Substitutions in a minibinder against a phosphoesterase

The target is a phosphoesterase, with this sequence: MELAIISDTHLPRGARVLPEACVARLRAADLILHAGDLMRAEVLDALEALGPPVAAVHGNVDDAGVLARLPERRVVAAGGARIGMVHDAGPAAGRLERLRRAFGDCDAVVFGHSHIPLHETSADGAFQIFNPGSPTDRRRQPQHTMGTATVDGGPPAFTLIALG

The starting minibinder has this sequence: MEIEIERGRNSVILRARDEDGNEYQFEIYIRGDKVFIVAEERTPDRRTDETLLVERRDARREFDSFMSRFPLRAEEFYEAALRELEELLRRQ

The predicted pose of the binder on its target:
């Protein structure tokens, strides 16, 4: 199974639009994950209209419409893997162990908030954390990014995708 | 408990409220060879949200494991959701 992973889309803000390469990957996935900061509920509707189902959590700038529809945390079971989702993972110090404790029955956690793409694996190899960055709001990052994951009976295989 | 069921062509939504005020909502739908289940249970002070994406051929087997994750153990509601899943699978 293929998951497409985005976060911090911040739409509609200014002239931002999802890159065509991002949209193509979203349409082709079996499931779309969004780790928060959609800003408006209409963004969630637009993602759902792409075809695949959407699993999302709310972030810190999401409006009341998003907060009414989305949880702060979620767990997705797919392809024999359990993937936790939360927008704000807190400070970078101790983050991997903190997320592992908070999502003790998960193989990985997808998060956002910082707009910084990241893939980190625990020392024992049994737990991963992943931030896809942002496809529309790169801040100080050299490129806009998204993620994908293959889930096929083993640990999730995450990939960061540069979108320009 | 009274279970409200909304059936679509490839989907079903089940909703219920028990006498303690706990709320249950399961949404099940089929897209191609995949089954997608979004399930939530709410008490007055917490919310449990679980999502399952599974191959259509594995959906019945994975259902019991998925349901065991919910703390409220609302067996009447889960049995209704399983019947609706099985009906969706038969129609496809």
């Amino acid at each position: 199974m293929e998951l497409a992973i985005i976060s911090d889309t911040h739409l509609p803000r200014g002239a931002r639009v999802l890159p065509e390469a991002c949209v193509a990957r979203l349409r082709a996935a079996d499931l779309i994950l969004h780790a928060g900061d959609l800003m408006r509920a209409e963004v969630l509707d637009a993602l759902e209209a792409l075809g695949p189902p959407v699993a999302a959590v709310h972030g810190n700038v999401d409006d009341a419409g998003v907060l009414a529809r989305l949880p702060e945390r979620r767990v997705v079971a797919a392809g024999g893997a359990r993937i936790g989702m939360v927008h704000d993972a807190g400070p970078a110090a101790g983050r991997l162990e903190r997320l592992r404790r908070a999502f003790g029955d998960c193989d990985a956690v997808v998060f956002g908030h910082s707009h910084i793409p990241l893939h980190e694996t625990s020392a024992d190899g049994a737990f991963q954390i992943f931030n896809p960055g942002s496809p529309t709001d790169r801040r100080r990052q050299p490129q806009h990014t998204m993620g994908t994951a293959t889930v096929d009976g083993g640990p999730p295989a995450f990939t960061l995708i540069a979108l320009g | 408990m009274e279970i409200e069921i909304e059936r679509g062509r490839n989907s079903v939504i089940l909703r219920a409220r028990d006498e303690d005020g706990n709320e249950y909502q399961f949404e099940i739908y089929i897209r191609g060879d995949k089954v997608f289940i979004v399930a939530e249970e709410r008490t007055p002070d917490r919310r449990t949200d679980e999502t399952l994406l599974v191959e259509r051929r594995d959906a019945r087997r994975e259902f019991d494991s998925f349901m065991s994750r919910f703390p409220l153990r609302a067996e009447e509601f889960y049995e209704a959701a399983l019947r609706e899943l099985e009906e969706l699978l038969r129609r496809q």

All structures and binding outcomes here are computed predictions, and none comes from an experiment.

Trial 1. Binder R31 lies against target G51 and P52, while binder E41 has no steady target contact. What does R31H/E41D do?

Prediction: Computed binding goes up, and this design becomes the reference, the running best on which trials are built and judged. H31 keeps the old contacts, adds target P53 and hydrogen-bonds to the target G51 backbone. Elsewhere, binder R42 gains a hydrogen bond to the target A68 backbone. D41 makes no steady contact, so histidine is the likelier contributor, though neither substitution is tested alone.

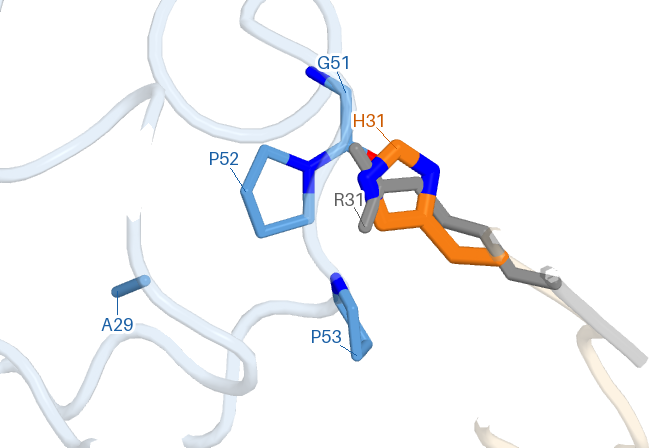
R31H, with the old side chain gray, the new one orange, and target A29, G51, P52 and P53 blue. The close-ups each come from a single predicted structure, whose polar contacts are dashed; the text counts only contacts that most of the models share.

Trial 2. Binder T51, on strand 5, hydrogen-bonds to target R74, touches V76 and pairs its backbone with V75 and A77. How does T51E fare?

Prediction: It is computed to be unfavorable. E51 forms a salt bridge with target R74 but loses the backbone bond to V75. The new charge pair probably cannot make up for poorer strand pairing.

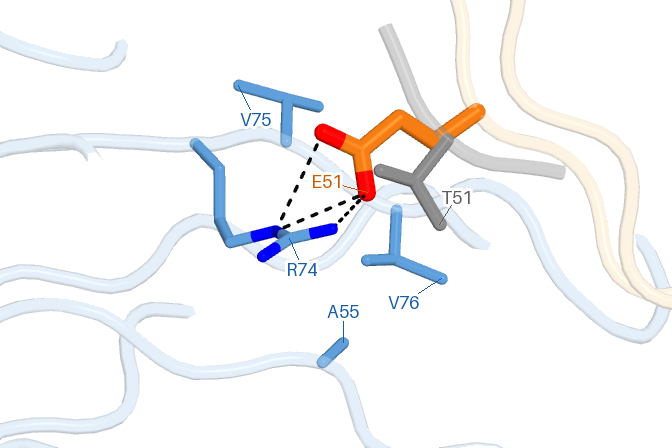
T51E beside target A55, R74, V75 and V76.

Trial 3. Further along strand 5, binder L53 nestles against target M1, D30 and L31 and shares a backbone hydrogen bond with A77. What follows from L53A?

Prediction: Computed binding drops sharply. A53 keeps the backbone bond and touches target M1, but no longer reaches D30 or L31. Alanine seems too small to fill this largely nonpolar site.

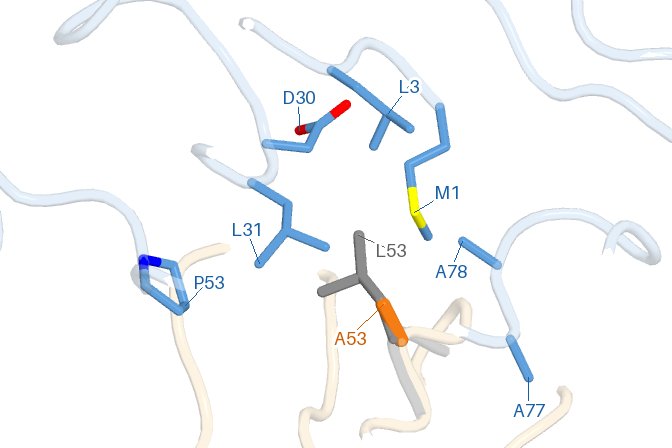
L53A among target M1, L3, D30, L31 and A77.

Trial 4. Binder loop residue R47 touches target P71 and hydrogen-bonds to the A68 backbone. What is expected of R47Y?

Prediction: It is expected to reduce affinity. Y47 rests against target L70 and P71 without the hydrogen bond, suggesting that ring contact is a poor exchange for arginine's flexible reach to a backbone carbonyl.

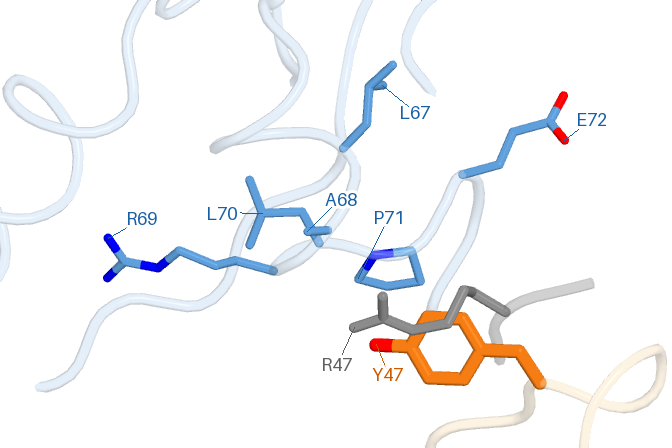
R47Y beside target A68, L70 and P71.

Trial 5. Binder K34, on strand 4, touches target M1 and forms a salt bridge with D30, both of which binder L53 also contacts. What does K34Q/L53A do?

Prediction: The pair is predicted to be severely damaging. No reliable bound arrangement emerges, so new contacts cannot be described. L53A alone is already very costly, which leaves the effect of removing lysine's charge unresolved.

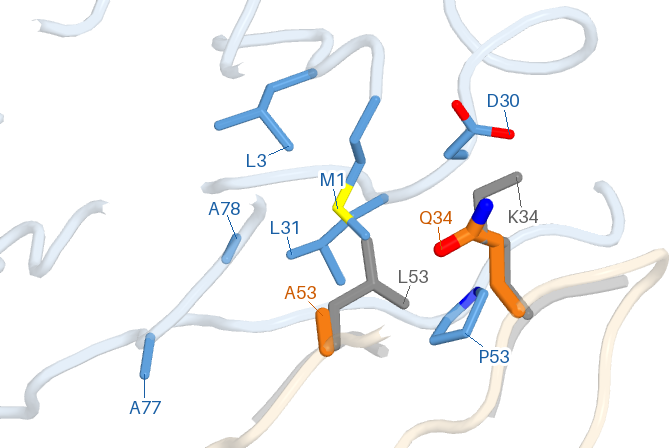
K34Q/L53A with target M1, D30, L31 and A77.

Trial 6. Binder K34 pairs with target D30, while binder E40, on the same strand, only grazes target R69. How does K34I/E40K compare with the reference?

Prediction: Computed binding falls a long way. I34 has no salt bridge and hardly meets target M1 or D30, and K40 stays at the fringe of target R69. The lost charge pair is a plausible cause, though placing lysine near arginine may also contribute.

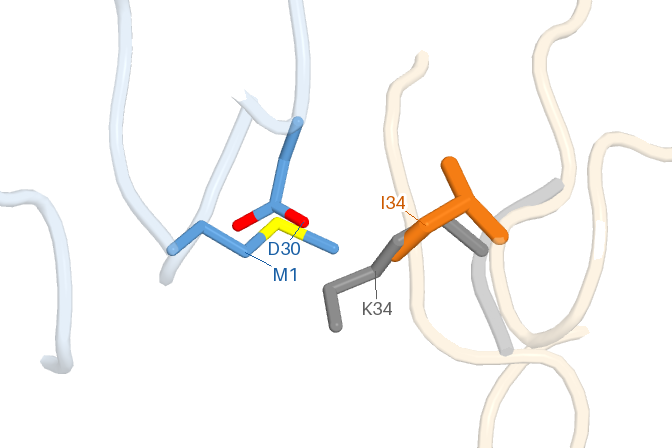
K34I beside target M1 and D30.

Trial 7. Binder T51 and L53 pair with the target strand at V75 and A77, their side chains meeting target V76 and L31, respectively. What happens with T51I/L53W?

Prediction: This is computed to be highly unfavorable, and the binder cannot be placed on the target with confidence. Tryptophan may be too bulky for the leucine site, but its effect cannot be separated from that of T51I.

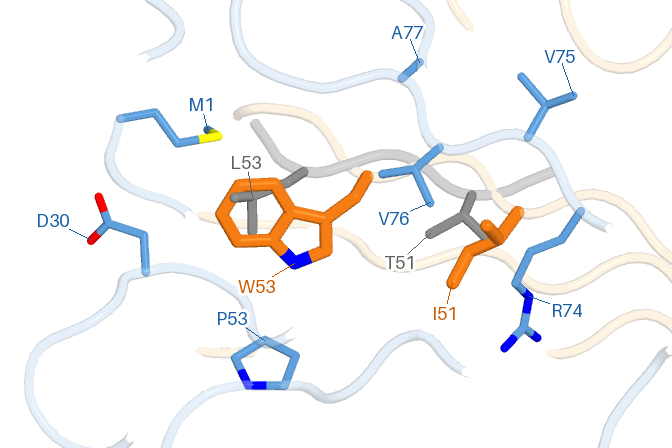
T51I/L53W with target M1, D30, R74, V76 and A77.

Trial 8. Binder R47 bonds to the target A68 backbone, and binder V54, on strand 5, only brushes target M1. What is the effect of R47W/V54I?

Prediction: Computed binding goes down. W47 lies along target R69, L70 and P71 without the hydrogen bond, while I54 remains peripheral. The resemblance to R47Y suggests that this loop position prefers arginine to a ring, although V54I could share the cost.

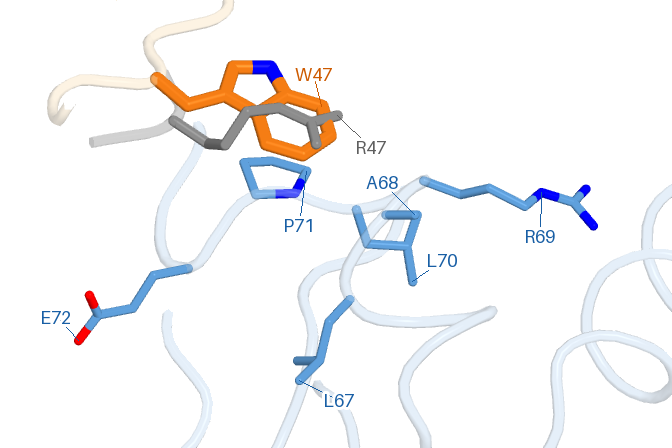
R47W beside target A68, R69, L70 and P71.

Trial 9. Binder Y29, on strand 3, leans on target P53 and hydrogen-bonds to the G51 backbone. How does Y29L fare?

Prediction: It is predicted to be tolerated, with binding about unchanged, and the reference keeps Y29. Leucine gives up the hydrogen bond but still touches target P53, so nonpolar contact with the proline may be what matters here.

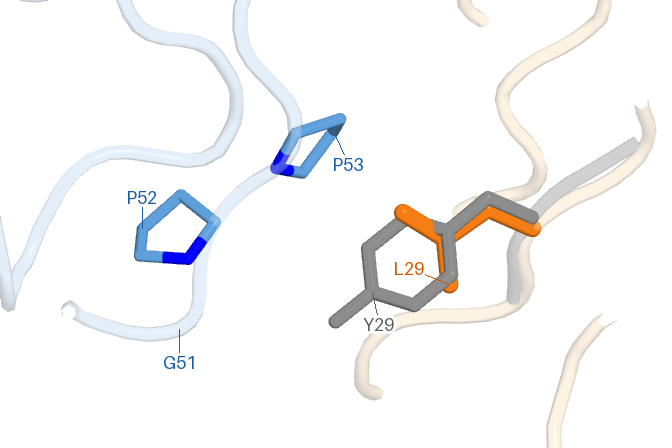
Y29L beside target G51, P52 and P53.

Trial 10. Binder L53 sits among target M1, D30 and L31. What does L53H do?

Prediction: It is expected to reduce affinity greatly, and the modelled complex is too uncertain to assign contacts. Histidine is roughly leucine's size but flat and polar, which suggests that the site selects for shape and hydrophobicity as well as volume.

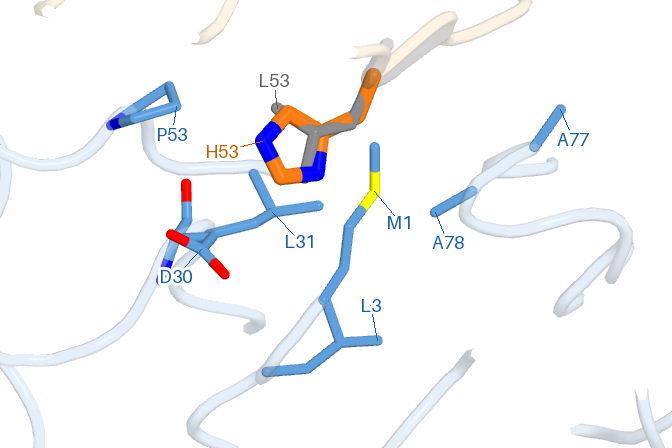
L53H laid onto the earlier design's pose, with target M1, L3, D30, L31 and A77.

Trial 11. Binder Y29 and H31 each touch target P53 and hydrogen-bond to the G51 backbone. What follows from Y29N/H31W?

Prediction: A large fall in computed binding follows. N29 has no lasting target contact, and W31 keeps only target P53. Loosening both holds on this target loop probably explains the result, though the share of each substitution is unknown.

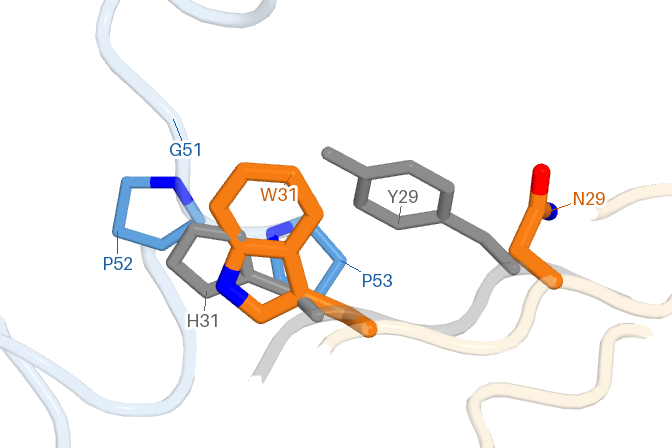
Y29N/H31W beside target G51, P52 and P53.

Trial 12. Binder H31 spans target G51, P52 and P53 and bonds to that loop's backbone. What is expected of H31N?

Prediction: The substitution is computed to be unfavorable. N31 merely skims target G51. Asparagine can also donate a hydrogen bond, but it apparently lacks the reach and ring surface that let histidine bond while lying against the prolines.

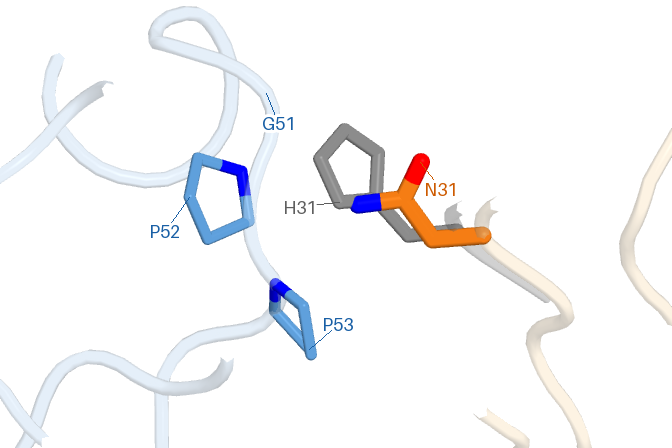
H31N beside target G51, P52 and P53.

Trial 13. Binder R69, on helix 1, sits near the similarly charged target R82. What does R69E do?

Prediction: It is predicted to be strongly damaging. E69 makes no steady target contact, so no salt bridge replaces the apparent repulsion. The reference's contacts do not explain so large a loss. Binder R69 does pair with target D105 in the starting design, hinting that nearby acidic groups matter.

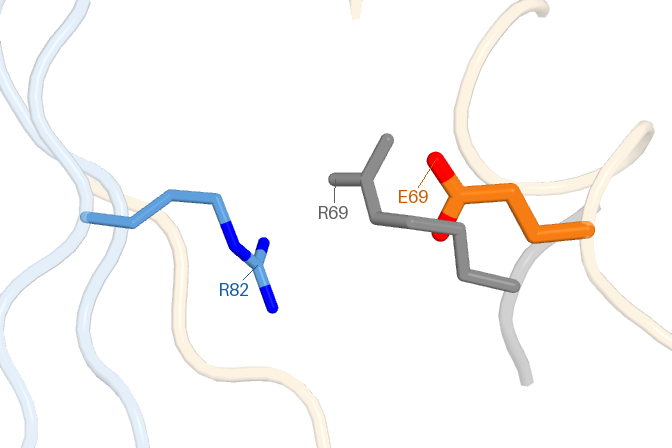
Binder R69E near target R82.

Trial 14. On strand 5, binder L52 touches target A77, and binder V54 scarcely meets target M1. How does L52F/V54F fare?

Prediction: Computed binding goes down steeply. The rings make much the same contacts as the old side chains, while binder Y29 loses its hold on target G51 and P53, and binder R42 its bond to target A68. Local contacts offer no explanation, though the added bulk may shift how the binder sits.

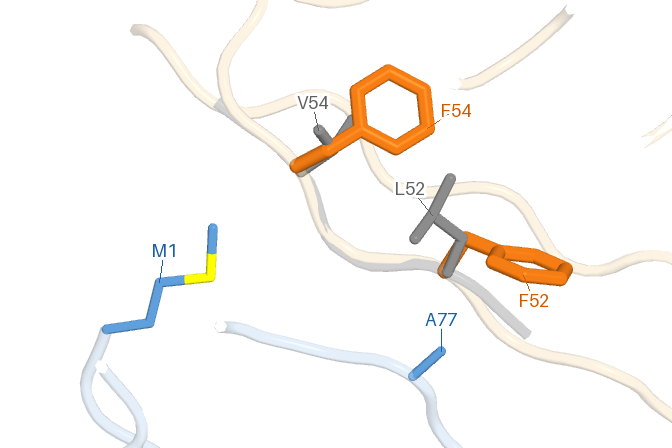
L52F/V54F with target M1 and A77.

Trial 15. Binder K34 forms a salt bridge with target D30, and binder T51 hydrogen-bonds to target R74. What is the effect of K34R/T51I?

Prediction: The pair is expected to reduce affinity substantially. R34 preserves the salt bridge. I51 keeps the strand pairing and touches target A55, R74 and V76, but lacks the hydrogen bond to R74. Binder Y29 and H31 also lose their bonds to target G51. Threonine's hydroxyl may help align the interface, although K34R could also be responsible.

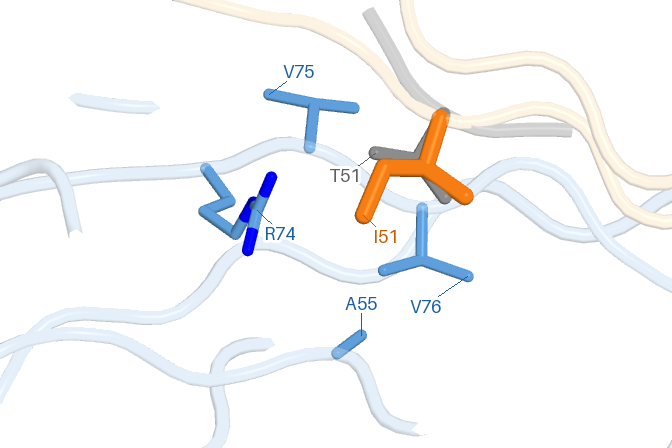
T51I beside target A55, R74, V75 and V76.

Trial 16. Binder D49, on strand 5, lies against target R74 in a salt bridge. What happens with D49R?

Prediction: This is computed to be very unfavorable. R49 touches target P71 and hydrogen-bonds to the target R69 backbone, but brings positive charge next to R74. Exchanging attraction for repulsion probably outweighs the new contacts.

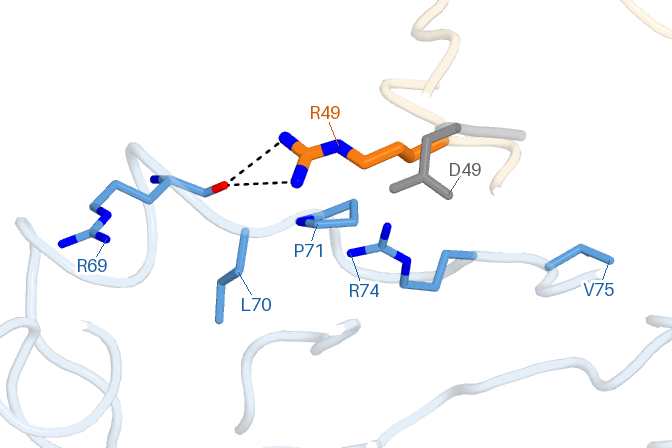
D49R with target R69, P71, R74 and V75.

Trial 17. Binder V38, on strand 4, makes only glancing contact with target R74. What follows from V38D?

Prediction: It is expected to enhance affinity, and it joins R31H/E41D in the reference. D38 forms a salt bridge with target R74, which also keeps its pairing with binder D49. The added attraction is the likely reason, and unlike T51E it leaves the strand pairing intact.

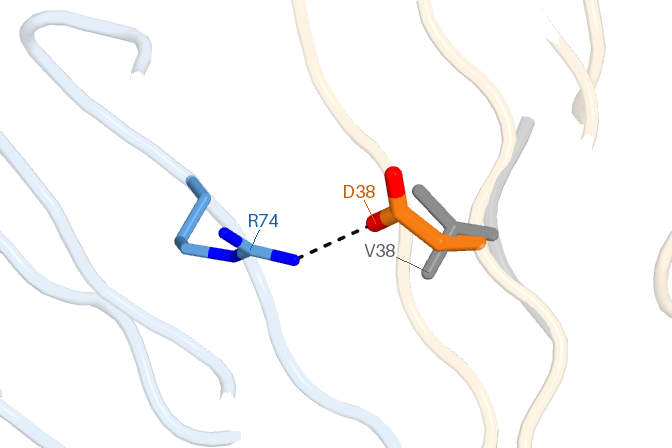
V38D beside target R74.

Trial 18. Binder L53 contacts target M1, D30 and L31, with binder V54 at the margin of target M1. How does L53F/V54Y compare with the new reference?

Prediction: It is predicted to be highly damaging, and no trustworthy binding geometry results. A poor fit for rings at binder position 53 would agree with the earlier trials, but V54Y is not tested separately.

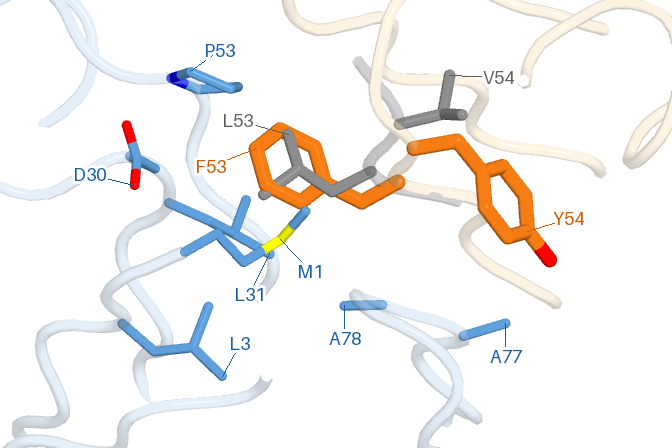
L53F/V54Y among target M1, L3, D30, L31 and A77.

The best design overall carries R31H/V38D/E41D. Its computed binding is far better than that of the starting design, and its interface is predicted with confidence.

Its sequence is: MEIEIERGRNSVILRARDEDGNEYQFEIYIHGDKVFIDAEDRTPDRRTDETLLVERRDARREFDSFMSRFPLRAEEFYEAALRELEELLRRQ

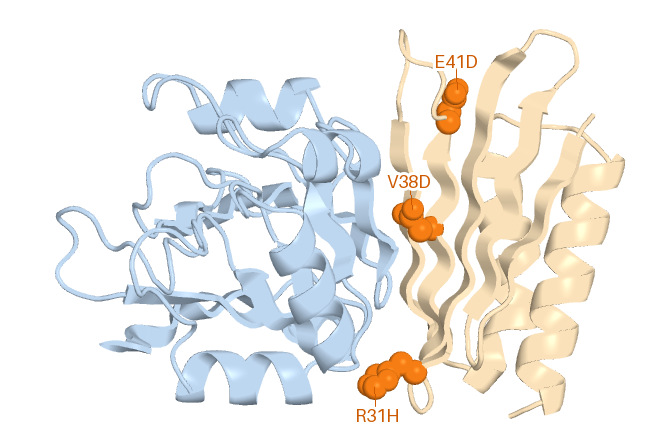
The whole final complex, with the target pale blue, the binder pale orange, and the R31H/V38D/E41D side chains as orange spheres.

The predictions favor a binder whose strand 5 pairs its backbone with target V75 and A77. On that strand, binder position 51 suits threonine, which combines the pairing with a hydrogen bond to target R74. Binder position 53 suits leucine, set against target M1, D30 and L31. Every design with a smaller, polar or aromatic residue there has far lower computed binding.

Around this strand, the predictions favor aspartates at binder positions 38 and 49 facing target R74, and lysine at binder position 34 facing target D30. The target loop from G51 to P53 is best met by histidine at binder position 31, offering both a ring and a hydrogen bond, with tyrosine or leucine at position 29 for nonpolar contact. Arginine is preferred at binder position 47, where it can reach the target backbone, and at binder position 69, which pairs with target D105 in the final model. The predictions argue against reversing the charge of binder D49 or R69, putting a ring at binder position 47, or adding aromatic bulk across binder positions 52 to 54.